The target is diphosphoinositol-polyphosphate diphosphatase, a Nudix-family enzyme that hydrolyses inositol pyrophosphates. The site is a largely hydrophobic face of β-strands, bordered by loops rich in charged residues.

Target sequence: MVKEKPNSIRTYDKDGFRRRAACLCFRDQKEDELLLVTSSKDREKWVVPGGGMEPTEESHTTAEREALEEAGVRGTLGRYLGMFENKEKKHRTWLYVFIVTELLDDWEDKKSMGEWWTLAGRNALMCTGVIGSISPTQSIIN

Starting minibinder, 93 residues: MSLKTFIEENKEPFAEFLARIAKAETPEDVIAAFEVLKEKHPDAYEFMIEELKSDDDFPVLLAFLIVAAGLRGDLDAKLEFRSDGSIVKREEQ

A model of the two together, with the target as the first chain:
């Protein structure tokens, strides 16, 4: 539905790369269940919550704001995981751990679906629940 | 093909790949894991590389790689995924 937020101002590094932040939103301190959400641009596509840094915004602030806006979650910001470049698309993403402490019923991009994914051991996950969607359903753990 | 469908249809290759990532100690080990996937399962490799290159968002597959590597951001943050499909160690500034 919405590709970009109205009145959003993008920020760029000197070399033209767009500045972005994202977070790996975990269910709890074990960091073994990751929240993914459907894209506002393509509801068939799963994405990590994240987006462009706004003027004067620190990357950790962006990561928290995007988690709230895209996935309807609040939580505790964890450690910095690194900066990741995409040279083809010309953006940089600063990535953080984010421990979810609250799931909201009403958030800005409530058309998205959220799912918990686990990579227990070497295996890609089963979806363990759905958080915040056009048809929201409370998560069931395991 | 969606990411969920890819995982369902490629469970064994994907699990083998993630197991190699979990053992990786250097960026070169991660690159080697991709090379093994490319040799043994070229269709799965091709899908994964296209997913890593194609996104305006942070790629889910990259997030899975980071989680499998034990959230050692130092290791994963030193990799560059190039438009020609190659994966290289990123040079320090």
């Amino acid at each position: 539905m919405v590709k970009e937020k109205p009145n959003s101002i993008r920020t760029y590094d000197k070399d033209g790369f767009r500045r972005r932040a994202a977070c790996l939103c975990f269910r709890d301190q074990k960091e073994d269940e990751l929240l993914l959400v459907t894209s506002s641009k393509d509801r068939e596509k799963w994405v990590v919550p994240g987006g462009g840094m706004e003027p004067t915004e620190e990357s950790h602030t962006t990561a928290e704001r995007e988690a709230l806006e895209e996935a309807g979650v609040r939580g505790t910001l964890g450690r910095y995981l690194g900066m990741f470049e995409n040279k083809e698309k010309k953006h940089r993403t600063w990535l953080y751990v984010f421990i979810v402490t609250e799931l909201l019923d009403d958030w800005e991009d409530k058309k998205s679906m959220g799912e918990w994914w686990t990579l227990a051991g070497r295996n890609a996950l089963m979806c363990t629940g759905v958080i915040g969607s056009i048809s929201p359903t409370q998560s069931i753990i395991n | 093909m969606s990411l969920k469908t890819f995982i369902e249809e490629n469970k064994e290759p994907f699990a083998e790949f993630l197991a190699r990532i979990a053992k990786a100690e250097t960026p070169e080990d991660v690159i080697a894991a991709f090379e093994v996937l490319k040799e043994k399962h070229p269709d799965a490799y091709e899908f994964m590389i296209e997913e890593l290159k194609s996104d305006d968002d942070f790629p889910v597959l990259l997030a899975f790689l980071i989680v499998a590597a034990g959230l050692r951001g130092d290791l994963d943050a030193k990799l560059e995924f190039r438009s020609d499909g190659s994966i290289v160690k990123r040079e320090e500034q």

In the starting model, the binder lays a loop and its fourth helix across these strands. Binder F58 sits among target V48, F84, T93 and L95, while binder V60, F64, V67 and L71 cover a surface that includes target F26, L34, L36, W117 and L119. At the edge, binder D55, D56 and D57 form salt bridges with target K45, K41 and R20, respectively.

Every structure and outcome here comes from computational prediction, with nothing measured at the bench. Each round makes several swaps in the binder and is compared with the baseline, the best design up to that point.

Round 1, K53H+A68K+D74E, ranks lower than the starting design. On helix 4, the new K68 hydrogen-bonds to the backbone of target L119, but nearby binder L71 loses its packing against target F26, E31 and L81. Trading that packing for one polar contact may be the cost. Binder H53 only grazes the target, as the lysine does, and E74 makes no lasting contact.

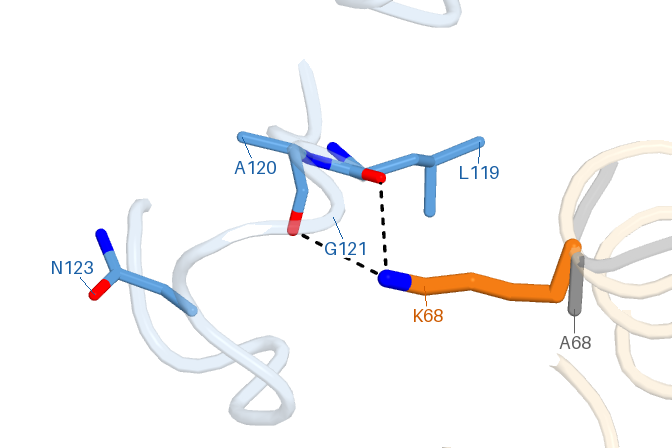
Binder swap A68K near target L119, A120, G121 and N123, with the old side chain gray, the new one orange and target residues blue. Only one of the repeated predictions is pictured each time, with dashes for its possible hydrogen bonds; only those that persist from model to model count as bonds in the text.

In round 2, L18D+K53N+R90W sharply decreases predicted affinity. The variant cannot be placed reliably, and all three original residues touch the target only lightly, so the contacts explain little. One possibility is that a charge at binder position 18, near target L119 and A124, disturbs the packing of helix 1.

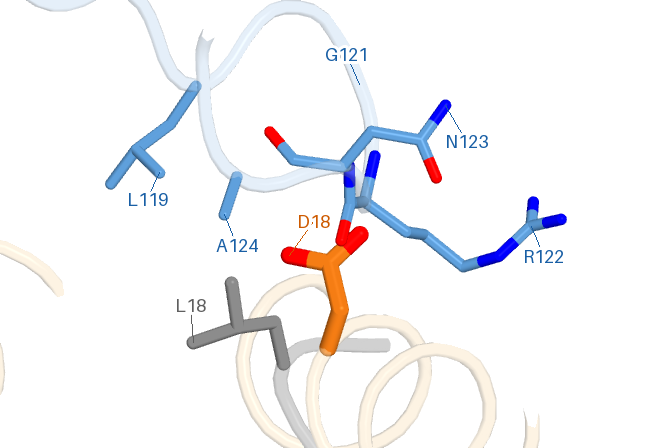
L18D, overlaid on the baseline pose, beside target L119, R122 and A124.

Round 3 brings K53S+D55F+L71M, which is predicted to bind far more weakly. No dependable binding arrangement emerges. In the baseline, binder D55 pairs with target K45, and binder L71 rests against target F26, E31, R79 and L81. Phenylalanine cannot keep the salt bridge, and methionine is more flexible than leucine, so either could contribute.

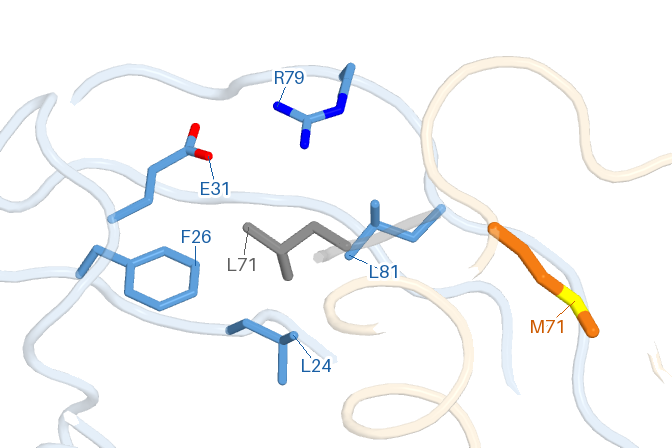
L71M, superimposed on the baseline pose, with target F26, E31, R79 and L81.

With D57E+G70F+R90H, round 4 comes out far behind in the prediction. Binder E57 keeps the aspartate's contact with target V47 but not its salt bridge to target R20. The whole binder shifts, its L71 leaving target E31 and its A77 leaving target F84. Binder F70 finds no stable partner on the target; a large ring in place of a loop glycine may strain the backbone.

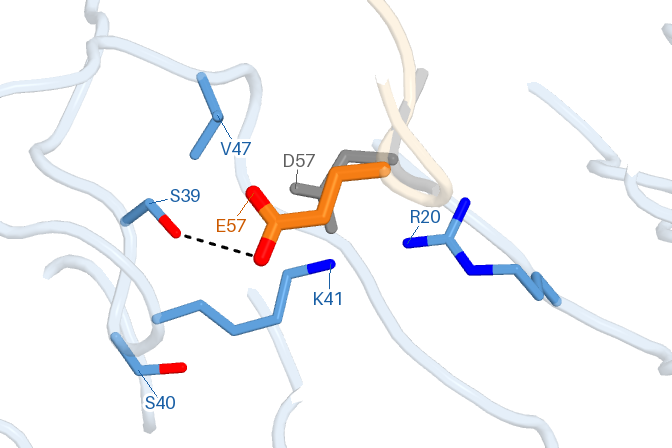
D57E among target R20, S39, K41 and V47.

Round 5, V60Y+F64A+A77Y, is predicted to impair binding severely, and the model gives no trustworthy placement. All three positions normally meet hydrophobic surface: binder V60 lies on target L36 and V47, binder F64 on target L34, L36, W117 and L119, and binder A77 on target F84. The tyrosines plausibly crowd close-fitting sites while the alanine leaves a gap.

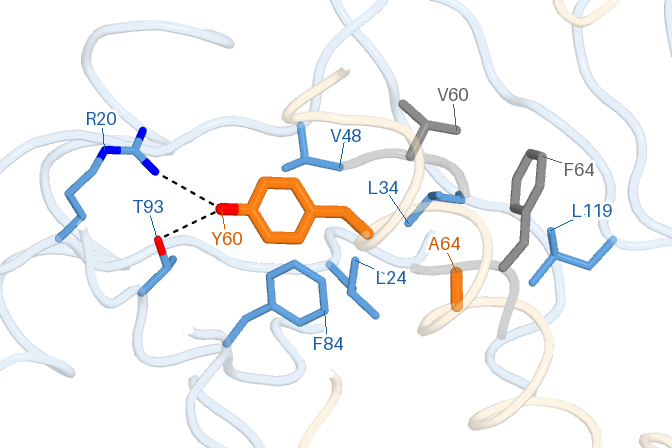
V60Y+F64A with target L24, L34, V48, F84 and L119.

A15V+S54T+D57L, in round 6, ranks much lower, with its position on the target uncertain. Binder A15 and S54 are marginal contacts in the baseline, whereas binder D57 pairs with target R20. Leucine may be a poor match for that polar edge, though its effect cannot be separated from those of the two added β-branched residues.

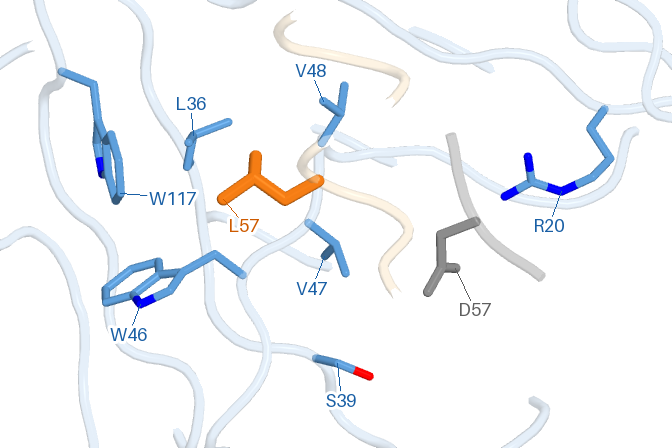
D57L, laid onto the baseline pose, near target R20, S39 and V47.

In round 7, E8R+K53T+D57E greatly increases predicted affinity and becomes the baseline. Where binder K53 only skims the target, T53 on helix 3 makes a backbone hydrogen bond with target N86, and binder S83 gains a hydrogen bond to target E88. Binder R8 has no steady contact, and binder L71 lets go of target L81. Binder E57 loses the salt bridge to target R20 and sits near the like charge of target E70, which looks unfavorable. The new hydrogen bonds are therefore the likelier explanation, and D57E, also present in round 4, cannot be credited alone.

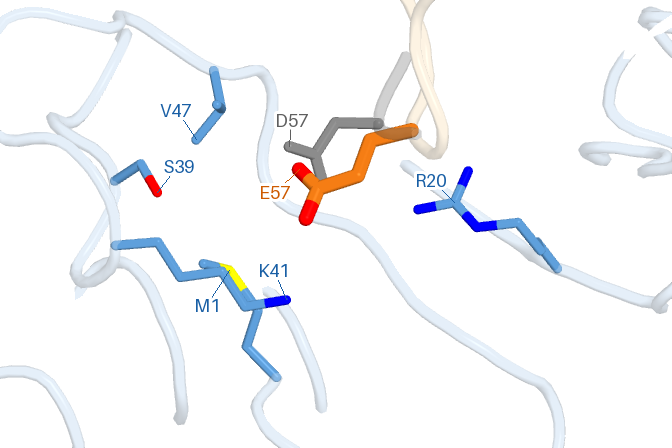
D57E beside target R20, S39, K41 and V47.

Round 8 tries A19E+V60A+A63L, and predicted affinity falls steeply. The model cannot settle on a complex. Binder A63 faces target L24, L34 and V48 from helix 4, touching them lightly, and there may be no room for leucine. V60A also trims a side chain resting on target L36 and V47, while binder position 19 has no firm contact in this baseline.

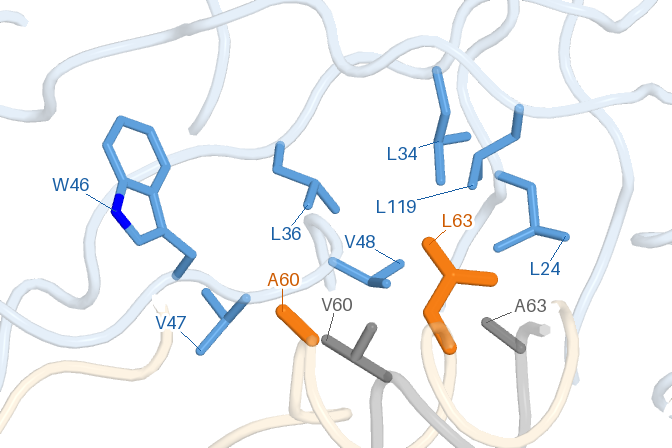
V60A+A63L with target L24, L34, L36, V47 and V48.

Round 9, Y45H+V60A+F64L, is predicted to bind more tightly, and all three swaps are kept. Binder A60 stays on target L36, exchanges target V47 for W46, and forms a backbone-to-backbone hydrogen bond with that tryptophan. Binder F58 gains a similar bond with target V48, and binder E57 now hydrogen-bonds to target S39 and leans on target V47. Binder L64 retains only target W117 from the phenylalanine's partners, and binder H45 stays off the interface.

Smaller side chains on helix 4 seem to let the two backbones approach and pair, outweighing some lost packing. The result also suggests that V60A alone does not account for round 8.

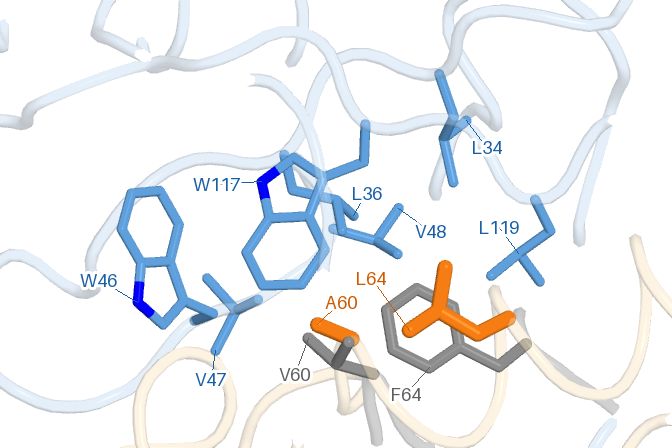
F64L+V60A against target L36, W46, V47, V48 and W117.

With A19D+D55S+D76I, round 10 comes out ahead in the prediction and is carried forward. On helix 5, binder I76 packs against target F84, which the aspartate only brushes, and nearby binder D74 gains a backbone-to-backbone hydrogen bond with target L81. Binder S55 makes a backbone hydrogen bond with target H91, replacing an aspartate that by now has only glancing contacts. Binder D19 has no steady partner. A hydrophobic side chain against the aromatic ring is a plausible source of the gain, but is not tested alone.

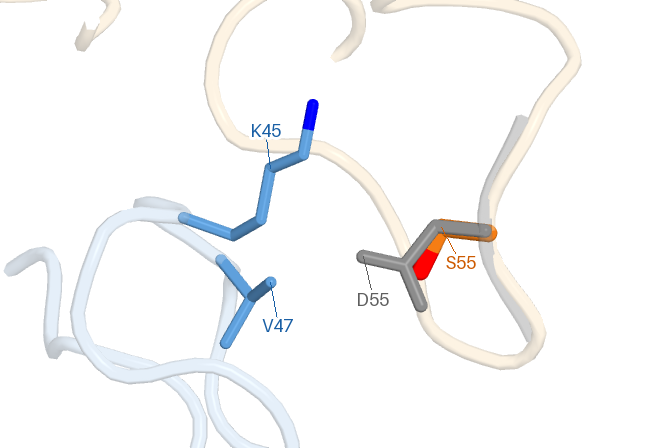
D55S near target K45 and V47.

In round 11, D19E+I66L+R82F leaves predicted affinity essentially unchanged, so the baseline stands. Binder E19 reaches target R122 for a salt bridge, binder L66 adds target L24 to its contact with target F84, and binder F82 lies against target K87 and E88. These gains may be offset elsewhere, since binder D74 loses its backbone bond to target L81 and binder E80 its salt bridge to target K87.

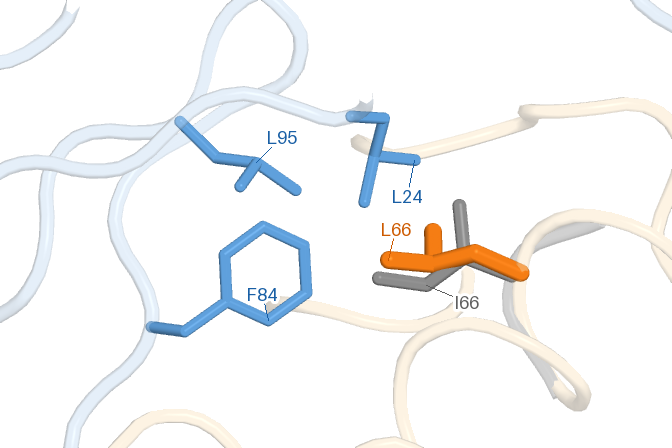
I66L among target L24, F84 and L95.

Round 12, E57Y+L62Y+L64E, is predicted to bind more weakly. Binder Y57 packs along target S39, K45 and V47 but gives up the glutamate's hydrogen bond, and binder Y62 makes fuller contact with target F84. Binder E64 still lies on target W117. Placing a carboxylate on that hydrophobic surface probably carries a desolvation cost that the extra aromatic packing does not repay.

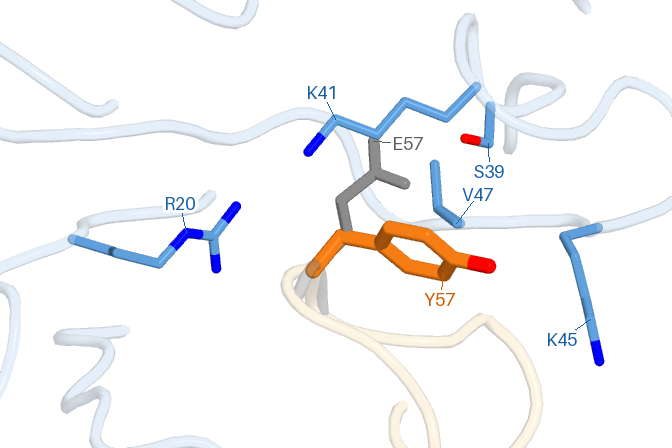
E57Y with target R20, S39, K45 and V47.

R8K+S55D+E80D, in round 13, ranks about level with the baseline and is not kept. The backbone hydrogen bond to target H91 passes from binder position 55 to 56, and binder S54 picks up target K45. The shorter binder D80 still touches target K87 but without the salt bridge, and binder T53 loses its bond to target N86. This polar rim appears able to exchange contacts at little net cost.

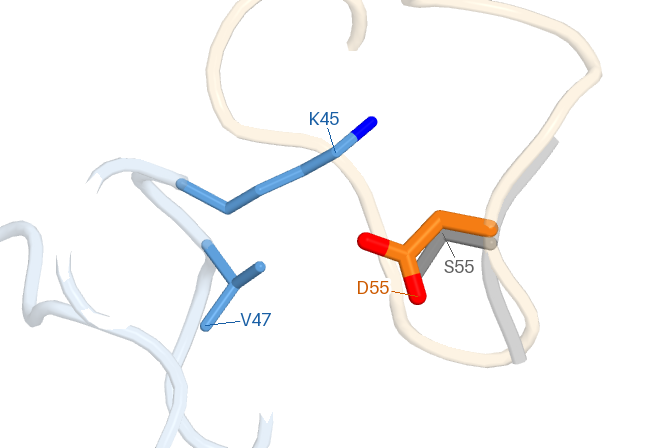
S55D beside target K45 and V47.

Round 14 tests D19N+S55D+D56Y, with no appreciable change in predicted binding and no change of baseline. Here binder D55 keeps the bond to target H91, consistent with a backbone contact that does not require serine. Binder Y56 packs against target K89, replacing the aspartate's salt bridge to it and backbone bond to target R20. Binder position 19 remains out of steady contact.

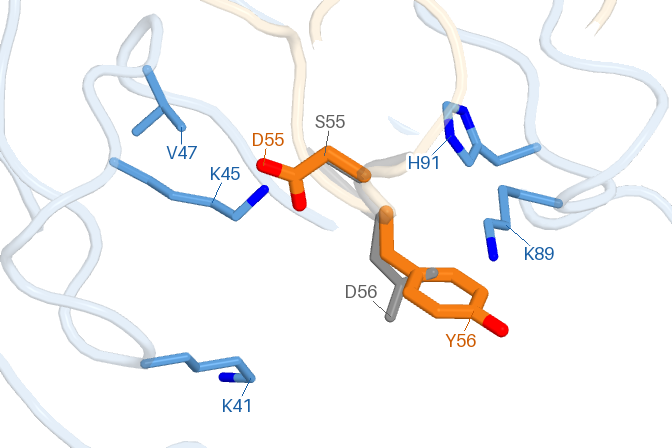
S55D+D56Y near target K41, K45, K89 and H91.

In round 15, A60N+L64S+A68R ranks far lower, and no convincing complex is modelled. The swaps make helix 4 more polar where binder A60 meets target L36 and W46, binder L64 meets target W117, and binder A68 approaches target L119. Loss of this hydrophobic match is the likely cause.

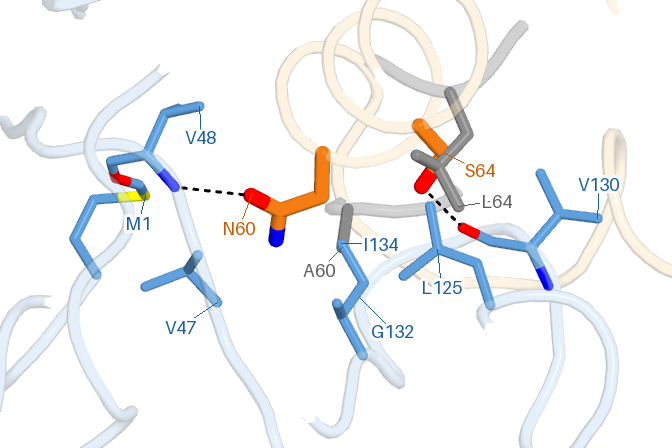
A60N+L64S with target V47, V48, L125 and V130.

Round 16, L52K+A68R+D74A, is predicted to impair binding greatly. Binder K52 gains hydrogen bonds with target E85 and N86, and binder R68 lies against target L119, but binder A74 loses the backbone pairing with target L81. These contacts do not explain so large a drop. As in rounds 1 and 15, a long basic side chain replaces binder A68, which suggests a poor fit beside the target leucine, although two of these three rounds also replace binder D74.

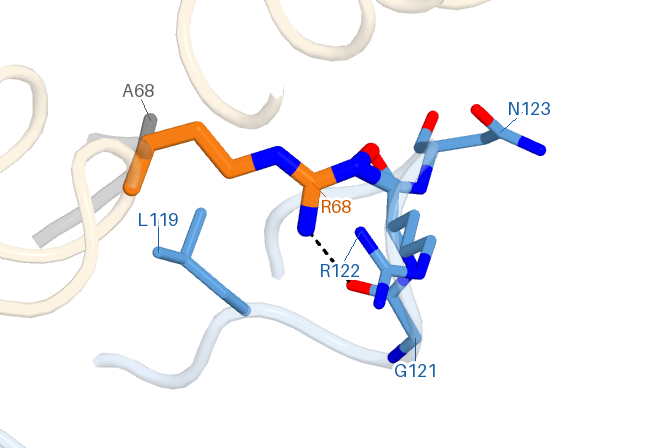
A68R next to target L119, G121, R122 and N123.

With R8Y+E51Q+P59I in round 17, predicted affinity decreases. Binder I59 packs against target V48 and T93, where the proline makes only light contacts, but binder Q51 cannot keep the salt bridge to target K45. Binder T53, S55 and E57 also lose their hydrogen bonds to target N86, H91 and S39. The proline may hold the loop in the shape those bonds require. Binder Y8 merely grazes target M126.

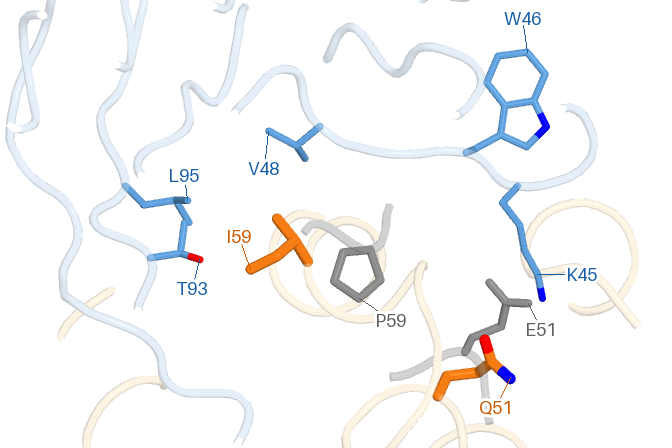
P59I+E51Q with target K45, W46, V48 and T93.

Round 18, L52M+D56E+E57P, comes out roughly even in the prediction and is not adopted. Binder E56 takes over the contacts with target S39 and V47 from position 57, while binder P57 settles against target R20 and H91. That handover may compensate for lost polar links to target N86, H91 and K87. Binder M52 makes no lasting contact.

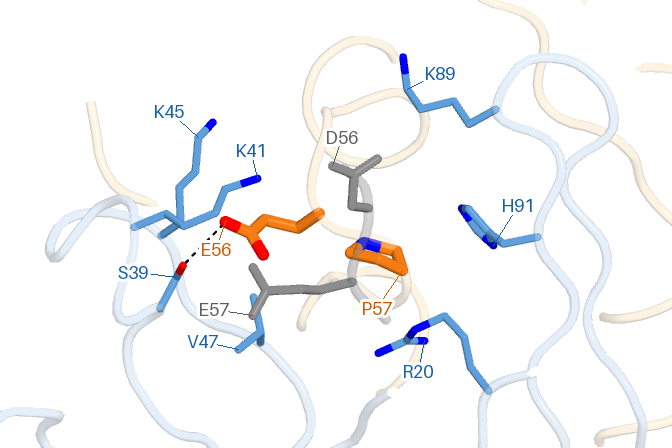
D56E+E57P among target R20, S39, V47, K89 and H91.

The best design overall is the one from round 10, which carries E8R+A19D+Y45H+K53T+D55S+D57E+V60A+F64L+D76I. Its interface is modelled with confidence, and it is predicted to bind far more tightly than the starting design.

Final sequence: MSLKTFIRENKEPFAEFLDRIAKAETPEDVIAAFEVLKEKHPDAHEFMIEELTSSDEFPALLALLIVAAGLRGDLIAKLEFRSDGSIVKREEQ

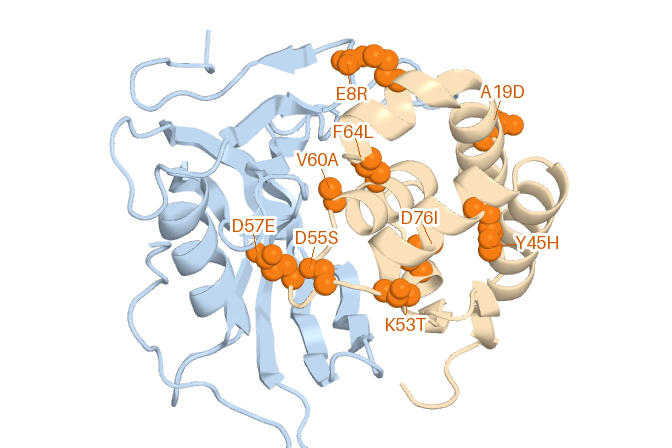
The final complex, with the target pale blue, the binder pale orange and side chains that differ from the start shown as orange spheres.

The predictions favor a close-fitting hydrophobic center supported by backbone hydrogen bonds. Binder F58 fills the space among target V48, F84, T93 and L95, binder V67 covers target F26 and L119, and binder K4 lies on target W46 and W117 while pairing with target E115. None of these three is swapped, so their importance is inferred from contacts. On helix 4, the favored combination is alanine at 60 and leucine at 64, which accompanies backbone pairing with target W46 and V48, together with alanines at binder positions 63 and 68. Target F84 is best served by nonpolar neighbors, here binder I66, I76 and A77.

At the rim, the predictions favor a mostly polar, acidic stretch at binder positions 51 to 57 that reaches target R20, S39, K45, N86, K89 and H91, with some freedom in which side chain makes which contact. They argue against charged or small residues at binder position 64, bulk at 60 or 63, long basic residues at 68, and replacing the loop residues P59 or G70. Each of those cautions rests on swaps made in combination. Added side-chain contacts often bring no predicted gain when existing hydrogen bonds are lost along the way.